User: How does a nanobody grip a mostly helical surface where charged side chains lie beside exposed hydrophobic ones? The target is a DUF4219 domain-containing protein from rosids.

Target sequence: MDEGKLVIEKFDGSDYGFWRIQIEDYLYGKDLWQPLEDKPIGMTDAEWNVLDRKAMSVIRLSLSRSMAFHTAKEKTTKGILQVLADMYEKPSAVNKVHLMRRLFNLKMSETIR

Starting nanobody: QVQLQESGGGLVQPGGSLRLSCAASGDIIGFAAVGWYRQAPGHQRELVAVKYRGISPIYTESVKGRFTISRDNARKMVYLQMNSLKPEDTAVYYCNAEVYLRGSGGAVRYNYWGQGTQVTVSS

Folding the sequences together gives this model.
Amino acid sequence: MDEGKLVIEKFDGSDYGFWRIQIEDYLYGKDLWQPLEDKPIGMTDAEWNVLDRKAMSVIRLSLSRSMAFHTAKEKTTKGILQVLADMYEKPSAVNKVHLMRRLFNLKMSETIR
Amino acid sequence: QVQLQESGGGLVQPGGSLRLSCAASGDIIGFAAVGWYRQAPGHQRELVAVKYRGISPIYTESVKGRFTISRDNARKMVYLQMNSLKPEDTAVYYCNAEVYLRGSGGAVRYNYWGQGTQVTVSS
């Protein structure tokens, strides 16, 4: 219905590192960061599953149709991200320099909301 | 109110090893990126290693295969394992981290630097 409300560019298979940073910033800004890590001590499975499903939905909304298809069998946030990383992370010298320059260009708060 | 404090520097002979540690304090929700930089006298600060969450680490060419960046999120620690040290590795090493802190509408990302730790490699 409202895919245009996601403020990050859809991942189409290029610039995986840039997209990965943006989607993680988005998840942190929405307090959906927990599924990026292990389940916290003291959180119930029910609470965890709700967070994980919400994060998966956000990630899939940030993917082009063909990219989302590659994640169709994954049942967890970590699983989706691992499949995409395995397929699209290509650390080249150019990409590494680009990521390093982004690290140094933090002149303002980078909030995704 | 985040502080980064490096430790583990010192004097070592060529071929030796050191493990640098960086302890982060404050109410950190998570780490977006961690890195190590170094500066020798009369030179500009240069990248040694950086690790963005979910992305393979990036190393400057002169340290590839010898240095390894890692972190322990539970202890809020960042490490640099330095093996096969050479005299040209002599420098002050700085920890850098991009961290998420609680903001008014959710987590916000901030960048912090440590104070530096001296590494000297000489016979």
């Amino acid at each position: 219905m409202d895919e245009g409300k996601l403020v990050i560019e859809k991942f189409d298979g290029s610039d995986y590192g840039f997209w990965r940073i943006q989607i993680e910033d988005y998840l942190y800004g929405k307090d959906l960061w927990q599924p990026l890590e292990d389940k916290p001590i003291g959180m119930t499975d029910a609470e965890w599953n709700v967070l994980d499903r919400k994060a998966m939905s956000v990630i899939r909304l940030s993917l082009s149709r063909s990219m989302a298809f590659h994640t169709a069998k994954e049942k967890t946030t970590k699983g989706i991200l691992q499949v995409l990383a395995d397929m699209y992370e290509k650390p080249s010298a150019v990409n590494k320099v680009h990521l390093m320059r982004r690290l140094f260009n933090l002149k303002m708060s980078e909030t995704i909301r | 109110q985040v502080q980064l404090q490096e430790s583990g520097g010192g004097l070592v002979q060529p071929g030796g090893s050191l493990r640098l540690s960086c302890a982060a304090s404050g109410d950190i929700i998570g780490f977006a990126a961690v890195g190590w930089y170094r500066q020798a006298p009369g030179h500009q600060r240069e990248l040694v290693a950086v690790k963005y969450r979910g992305i393979s680490p990036i190393y400057t060419e002169s340290v590839k295969g010898r240095f390894t960046i890692s972190r322990d999120n539970a202890r809020k620690m960042v490490y640099l394992q330095m093996n096969s040290l050479k005299p040209e590795d002599t420098a002050v090493y700085y920890c850098n981290a991009e961290v998420y802190l609680r903001g008014s509408g959710g987590a916000v990302r901030y960048n912090y630097w440590g104070q530096g730790t001296q590494v000297t490699v000489s016979s």

Model: It has to cover the greasy patches while giving buried charges a partner. All structures and outcomes here are computed predictions, untested by experiment. Numbering runs sequentially along each chain, without an antibody scheme.

Initially, binder Arg53 in CDR2 pairs with target Glu24 and Glu37, while binder Tyr52 and Ile55 cover target Ile21. In CDR3, binder Tyr100 and Arg109 meet target Asp25. This design is the first reference, and any variant that outperforms the reference replaces it.

User: What do A32G and G106P do to the binder?

Model: The variant outperforms in silico and becomes the reference. Position 32 in CDR1 makes no lasting contact either way, and Pro106 in CDR3 gives up glycine's light touch on target Tyr28, Gly29 and Asp31. The pose shifts, losing a hydrogen bond and a salt bridge, so contacts don't explain the gain. Proline may stiffen the loop.

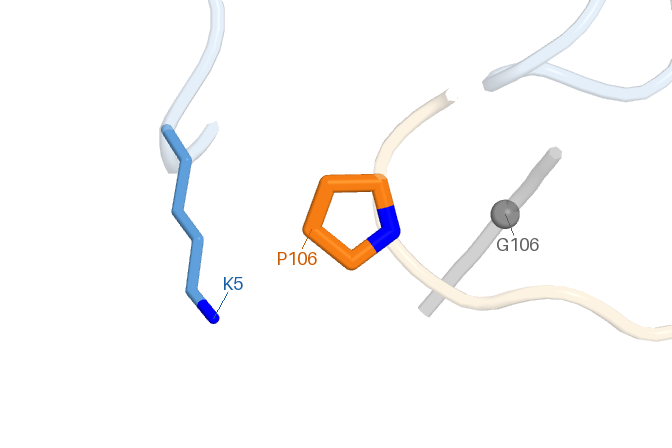
G106P near target Lys5, with the old binder laid onto the new pose, the old side chain gray, the new orange and target residues blue. Throughout, dashed lines are the polar contacts of just the one model drawn; the text follows the consensus of the predictions, so the two can differ.

User: And R53K, N96Q and R109F?

Model: The modelled interaction gets far weaker, with no reliable placement. Binder Asn96 had no stable contact, but Arg53 paired with target Glu24 and Glu37, and Arg109 with Asp25. Phenylalanine cannot form a salt bridge and lysine offers fewer hydrogen bonds, so either could be responsible.

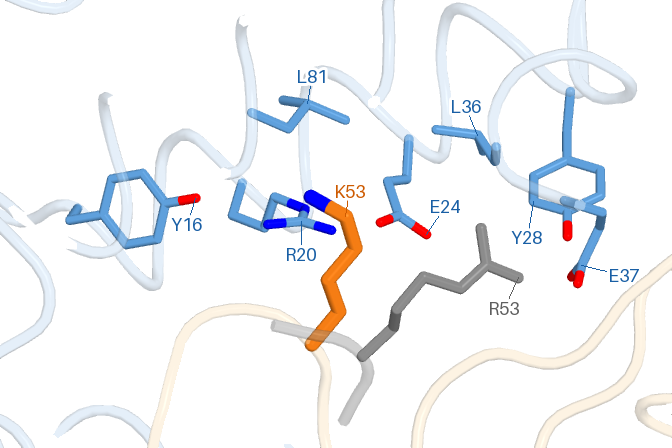
R53K laid onto the earlier pose, near target Glu24, Tyr28 and Glu37.

User: What about I28V, I55Y and P106I?

Model: They are expected to hurt badly. Binder Ile55 nestled among target Gly17, Arg20, Ile21 and Leu99; tyrosine instead rests against Glu89, perhaps too bulky for that spot. The pose moves, and binder Ser56 loses its hydrogen bonds to target Glu89. The other two positions make little or no contact.

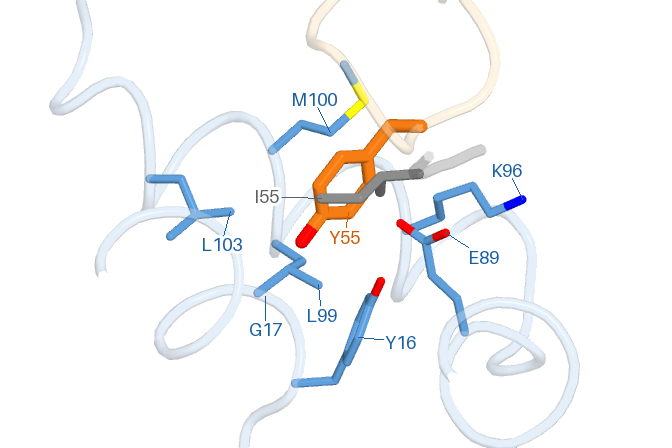
I55Y with target Gly17, Glu89 and Leu99.

User: Y52K, G105R and R109Y?

Model: This variant underperforms severely in silico and has no dependable pose. Binder Tyr52 lay against target Ile21 and Glu24, Gly105 grazed Gly29, and Arg109 paired with Asp25. Removing both a ring and a salt bridge plausibly costs too much.

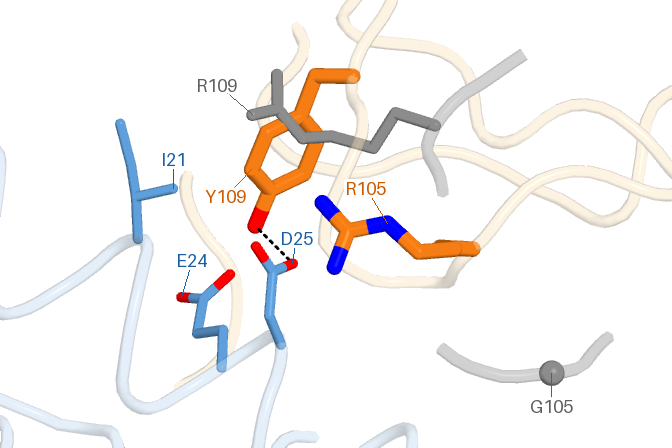
R109Y and G105R with target Ile21, Glu24 and Asp25.

User: Suppose Y52K comes with Y100H?

Model: Predicted binding falls sharply, and the docking is uncertain. Binder Tyr100 lay against target Tyr28 and hydrogen-bonded to Asp25. Histidine is shorter, and lysine at 52 lacks a flat face for target Ile21, but their effects can't be separated.

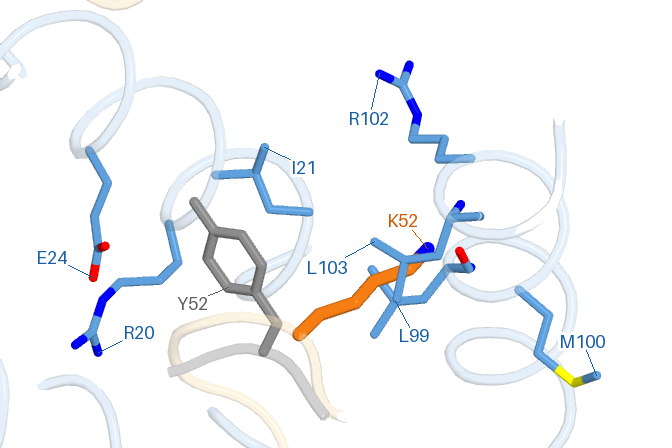
Y52K laid onto the earlier pose, near target Ile21 and Glu24.

User: How do I58M and R109K fare?

Model: The modelled interaction is about the same, so the reference stays. Binder Lys109 keeps the salt bridge to target Asp25, suggesting that charge is what counts there. Met58 loses isoleucine's contact with target Met100, while the shifted pose brings framework Tyr37 against target Leu106.

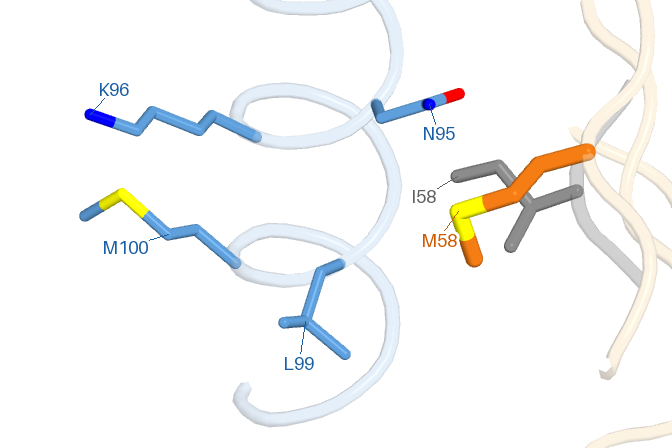
I58M with target Lys96, Leu99 and Met100.

User: A33T, Y52T and N111W?

Model: A large loss is predicted, with no trustworthy arrangement. Binder Ala33 sat against target Leu103, where threonine adds bulk and polarity. Threonine at 52 probably cannot span target Ile21 and Glu24 as tyrosine did. Binder Asn111 had no regular partner.

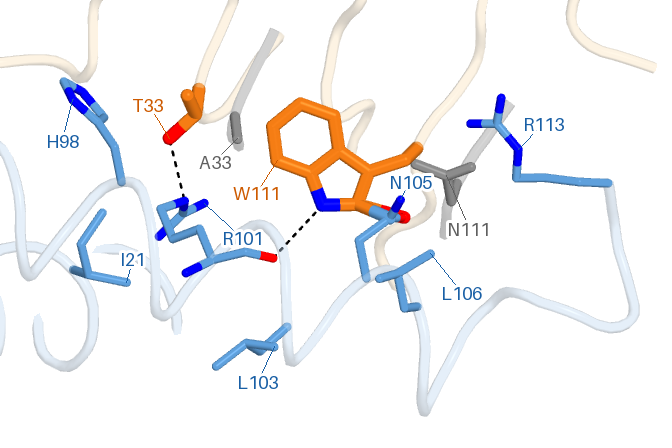
N111W and A33T with target Ile21, Leu103 and Leu106.

User: What happens with I58E and Y100R?

Model: The pair is expected to hurt greatly, and the pose is unresolved. Both add charge where the binder covered largely nonpolar surface: Ile58 against target Met100, and Tyr100 against Tyr28. Target Asp25 is nearby, but any attraction to arginine seems insufficient.

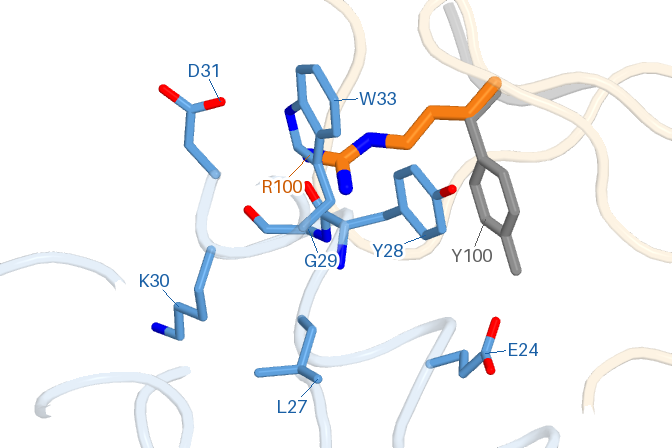
Y100R laid onto the earlier pose, near target Glu24, Tyr28 and Trp33.

User: Y52N with E98F?

Model: The variant underperforms in silico. In a shifted pose, binder Asn52 only skims target Ile21 and Glu24, consistent with a side chain too small to cover them. Phe98 in CDR3 finds no lasting partner, whereas glutamate brushed target Leu103.

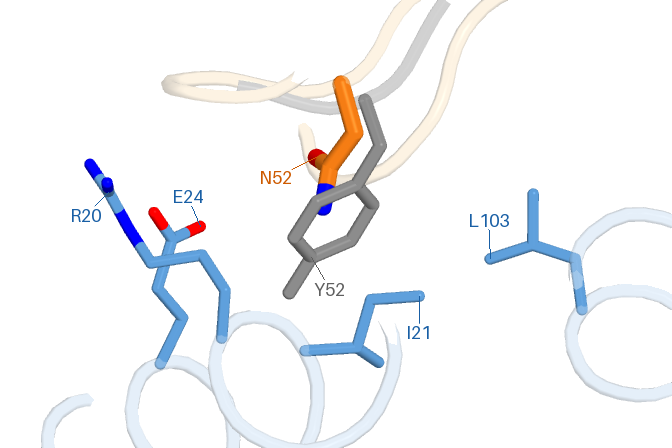
Y52N with target Ile21, Glu24 and Leu103.

User: And Y52R, G105E and A107G?

Model: The modelled interaction weakens drastically, leaving no credible pose. Arginine at 52 could in principle pair with target Glu24, but it may suit Ile21 less well than a ring. Binder Gly105 and Ala107 had only glancing contacts around target Gly29.

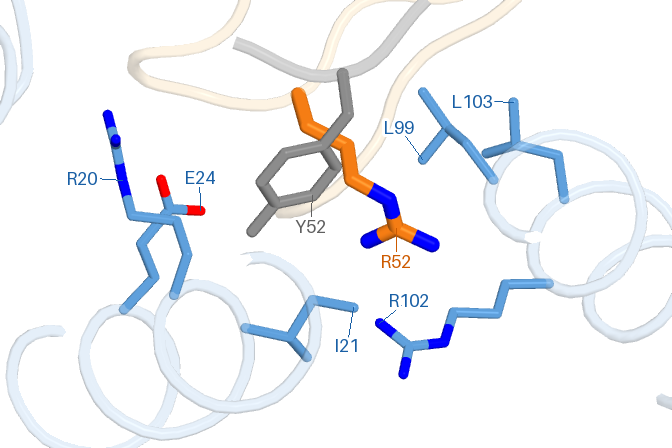
Y52R with target Arg20, Ile21 and Glu24.

User: What about V50Q, R53K and I55L?

Model: In silico, they underperform by a wide margin. The pose shifts, and binder Lys53 hydrogen-bonds to target Leu36's backbone but loses arginine's two salt bridges and its bond to Tyr28. Binder Gln50 gives up valine's contact with target Leu103, and Leu55 reaches Tyr16 instead of Leu99. Each loss could contribute.

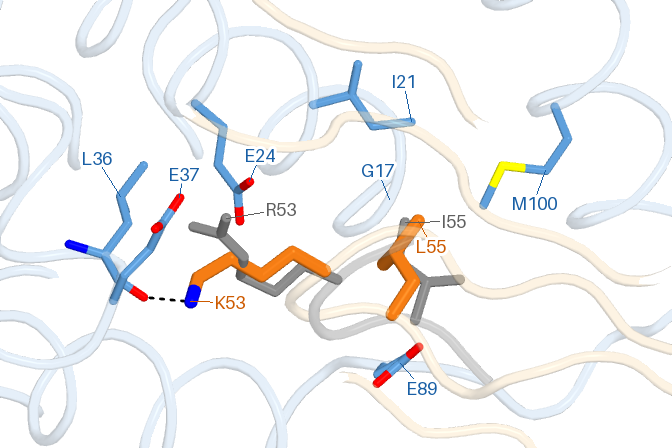
I55L and R53K with target Ile21, Glu24 and Glu37.

User: G30M, G105N and P106G?

Model: The predicted effect is neutral, and the reference stands. Binder Met30 in CDR1 leans on target Tyr28 more fully than glycine did, while Asn105 and Gly106 only brush the area around Gly29. The pose moves, and proline appears dispensable in this combination.

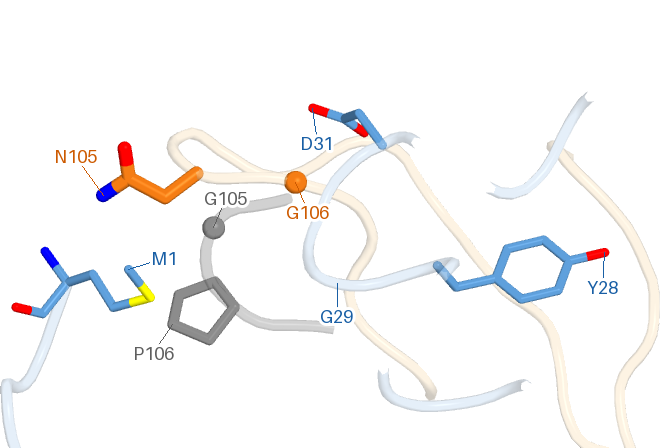
P106G and G105N near target Tyr28, Gly29 and Asp31, with the old binder laid onto the new pose.

User: R53K together with G54Y?

Model: Expected binding drops steeply, and the binder has no clear placement. Arg53's network with the target glutamates is again at stake. Binder Gly54 sat close to target Tyr16, Arg20 and Glu89, where a ring may not fit.

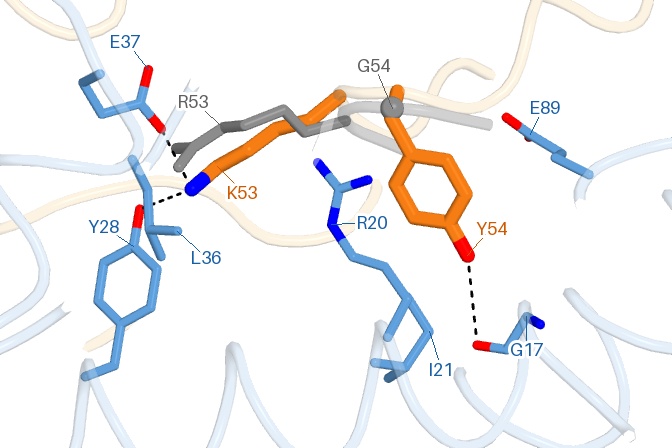
R53K and G54Y with target Arg20, Glu37 and Glu89.

User: What do G30S, A107G and Y112M do?

Model: The modelled interaction gets stronger, and this becomes the reference. Binder Ser30 hydrogen-bonds to target Tyr28 and Glu37, where glycine hardly made contact. Gly107 forms a backbone-to-backbone hydrogen bond with target Tyr28, which alanine lacked in the outgoing reference. Position 112 remains without a steady partner.

The new bonds plausibly outweigh the losses, which include binder Tyr100's bond to target Asp25 and Asn73's to Glu37, though no single change can be credited.

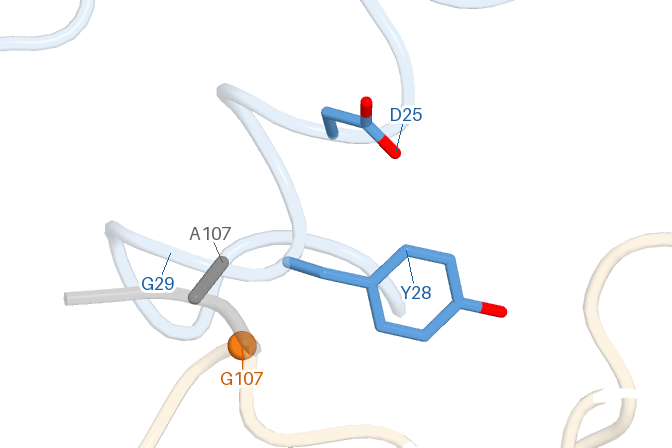
A107G with target Asp25, Tyr28 and Gly29.

User: Y52D, Y100F and P106I?

Model: They are expected to hurt considerably, with no settled pose. Binder Tyr52 now covers target Leu99 as well as Ile21 and Glu24, and aspartate would put acid beside acid. Pro106 now rests on target Gly29 and Asp31. Phenylalanine keeps the ring at 100, so that change may be the mildest.

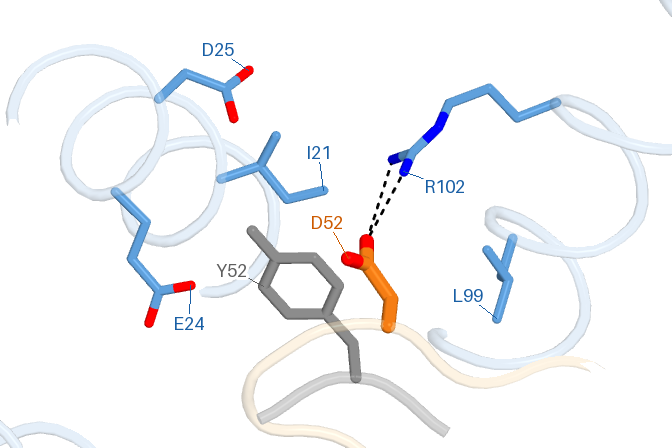
Y52D with target Ile21, Glu24 and Leu99.

User: How about I29F, G54P and R109Y?

Model: This variant underperforms heavily in silico, its placement uncertain. Binder Ile29 lay against target Trp33, where phenylalanine needs more room. Proline restricts the CDR2 backbone near target Arg20, and tyrosine at 109 removes the charge facing Asp25.

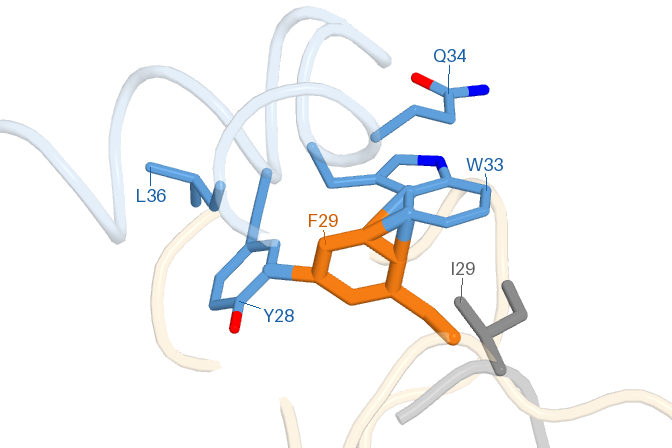
I29F with target Tyr28, Trp33 and Leu36.

User: V34K, N96I and Y100L?

Model: The modelled interaction is much weaker, and no convincing complex emerges. Leucine removes the ring that met target Tyr28. Binder Val34 and Asn96 only grazed target Leu103, but position 34 usually points into a nanobody's core, so lysine might disturb the fold.

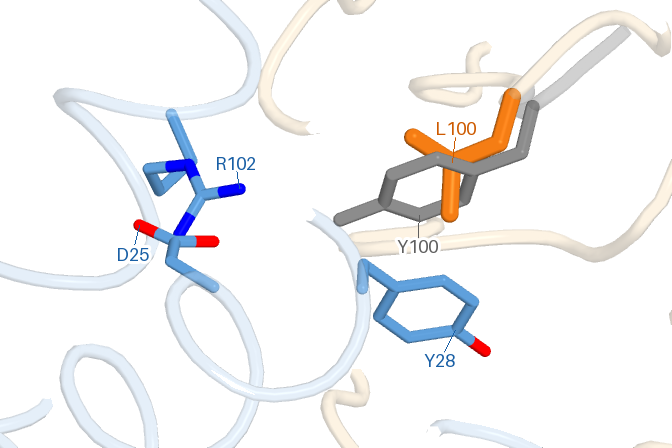
Y100L laid onto the earlier pose, near target Asp25, Tyr28 and Arg102.

User: Y52D, I55M and P106S?

Model: A major loss is expected. Binder Asp52 gains a salt bridge to target Arg102, but leaves Ile21 and sits near the like-charged Glu24. Met55 retains only target Asn95 from isoleucine's broad patch, and Ser106 just brushes Gly29. The new salt bridge apparently cannot offset the lost packing.

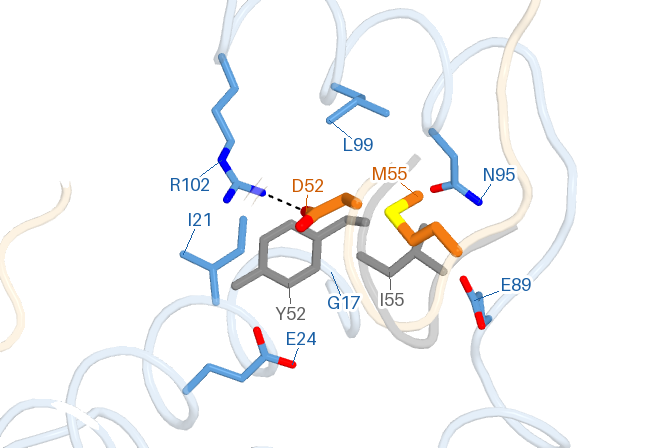
I55M and Y52D with target Ile21, Glu24, Asn95 and Arg102.

User: And I55N with I58D?

Model: Predicted binding is far weaker, with no reliable pose. Asparagine puts a polar group where binder Ile55 covered target Ile21 and Leu99. Asp58 might attract target Lys96, which isoleucine lay against, but both changes remove hydrophobic surface.

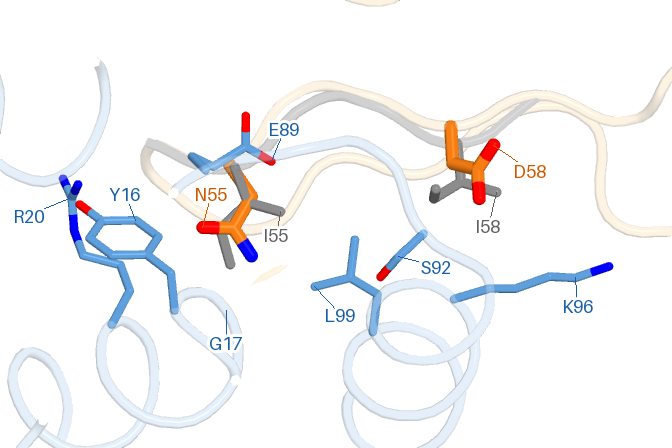
I55N and I58D laid onto the earlier pose, near target Gly17, Lys96 and Leu99.

User: Which design comes out best overall?

Model: The one carrying G30S, A32G, G106P, A107G and Y112M. It far outperforms the start in silico, with a confidently predicted interface.

Final sequence: QVQLQESGGGLVQPGGSLRLSCAASGDIISFGAVGWYRQAPGHQRELVAVKYRGISPIYTESVKGRFTISRDNARKMVYLQMNSLKPEDTAVYYCNAEVYLRGSGPGVRYNMWGQGTQVTVSS

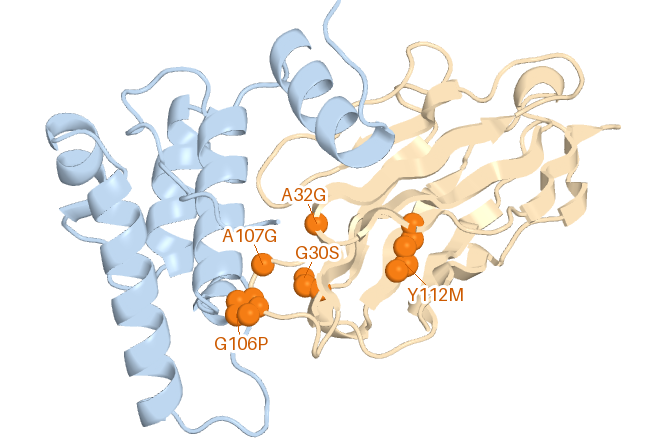
The whole final complex, with the target pale blue, the binder pale orange and side chains that differ from the start as orange spheres.

User: What does this target want from a binder?

Model: Since changes always come in groups, single-position lessons are inferences. The predictions favor binder Tyr52 and Ile55 over target Ile21 and Leu99, Arg53 between target Glu24 and Glu37, and a positive charge at 109 facing target Asp25. Around target Tyr28, they favor the binder's Tyr100 ring, a small hydrogen-bonding side chain at 30 and a backbone bond from 107. Binder Ala33, Tyr37, Leu47 and Val50 supply nonpolar cover for the target helix bearing Met100, Leu103 and Phe104.

They disfavor small or charged residues at binder position 52, lysine at 53, acids at 58, aromatics at 109, and replacing Gly54, Ile55 or Tyr100. Above all, they argue against trading hydrophobic cover for a possible salt bridge.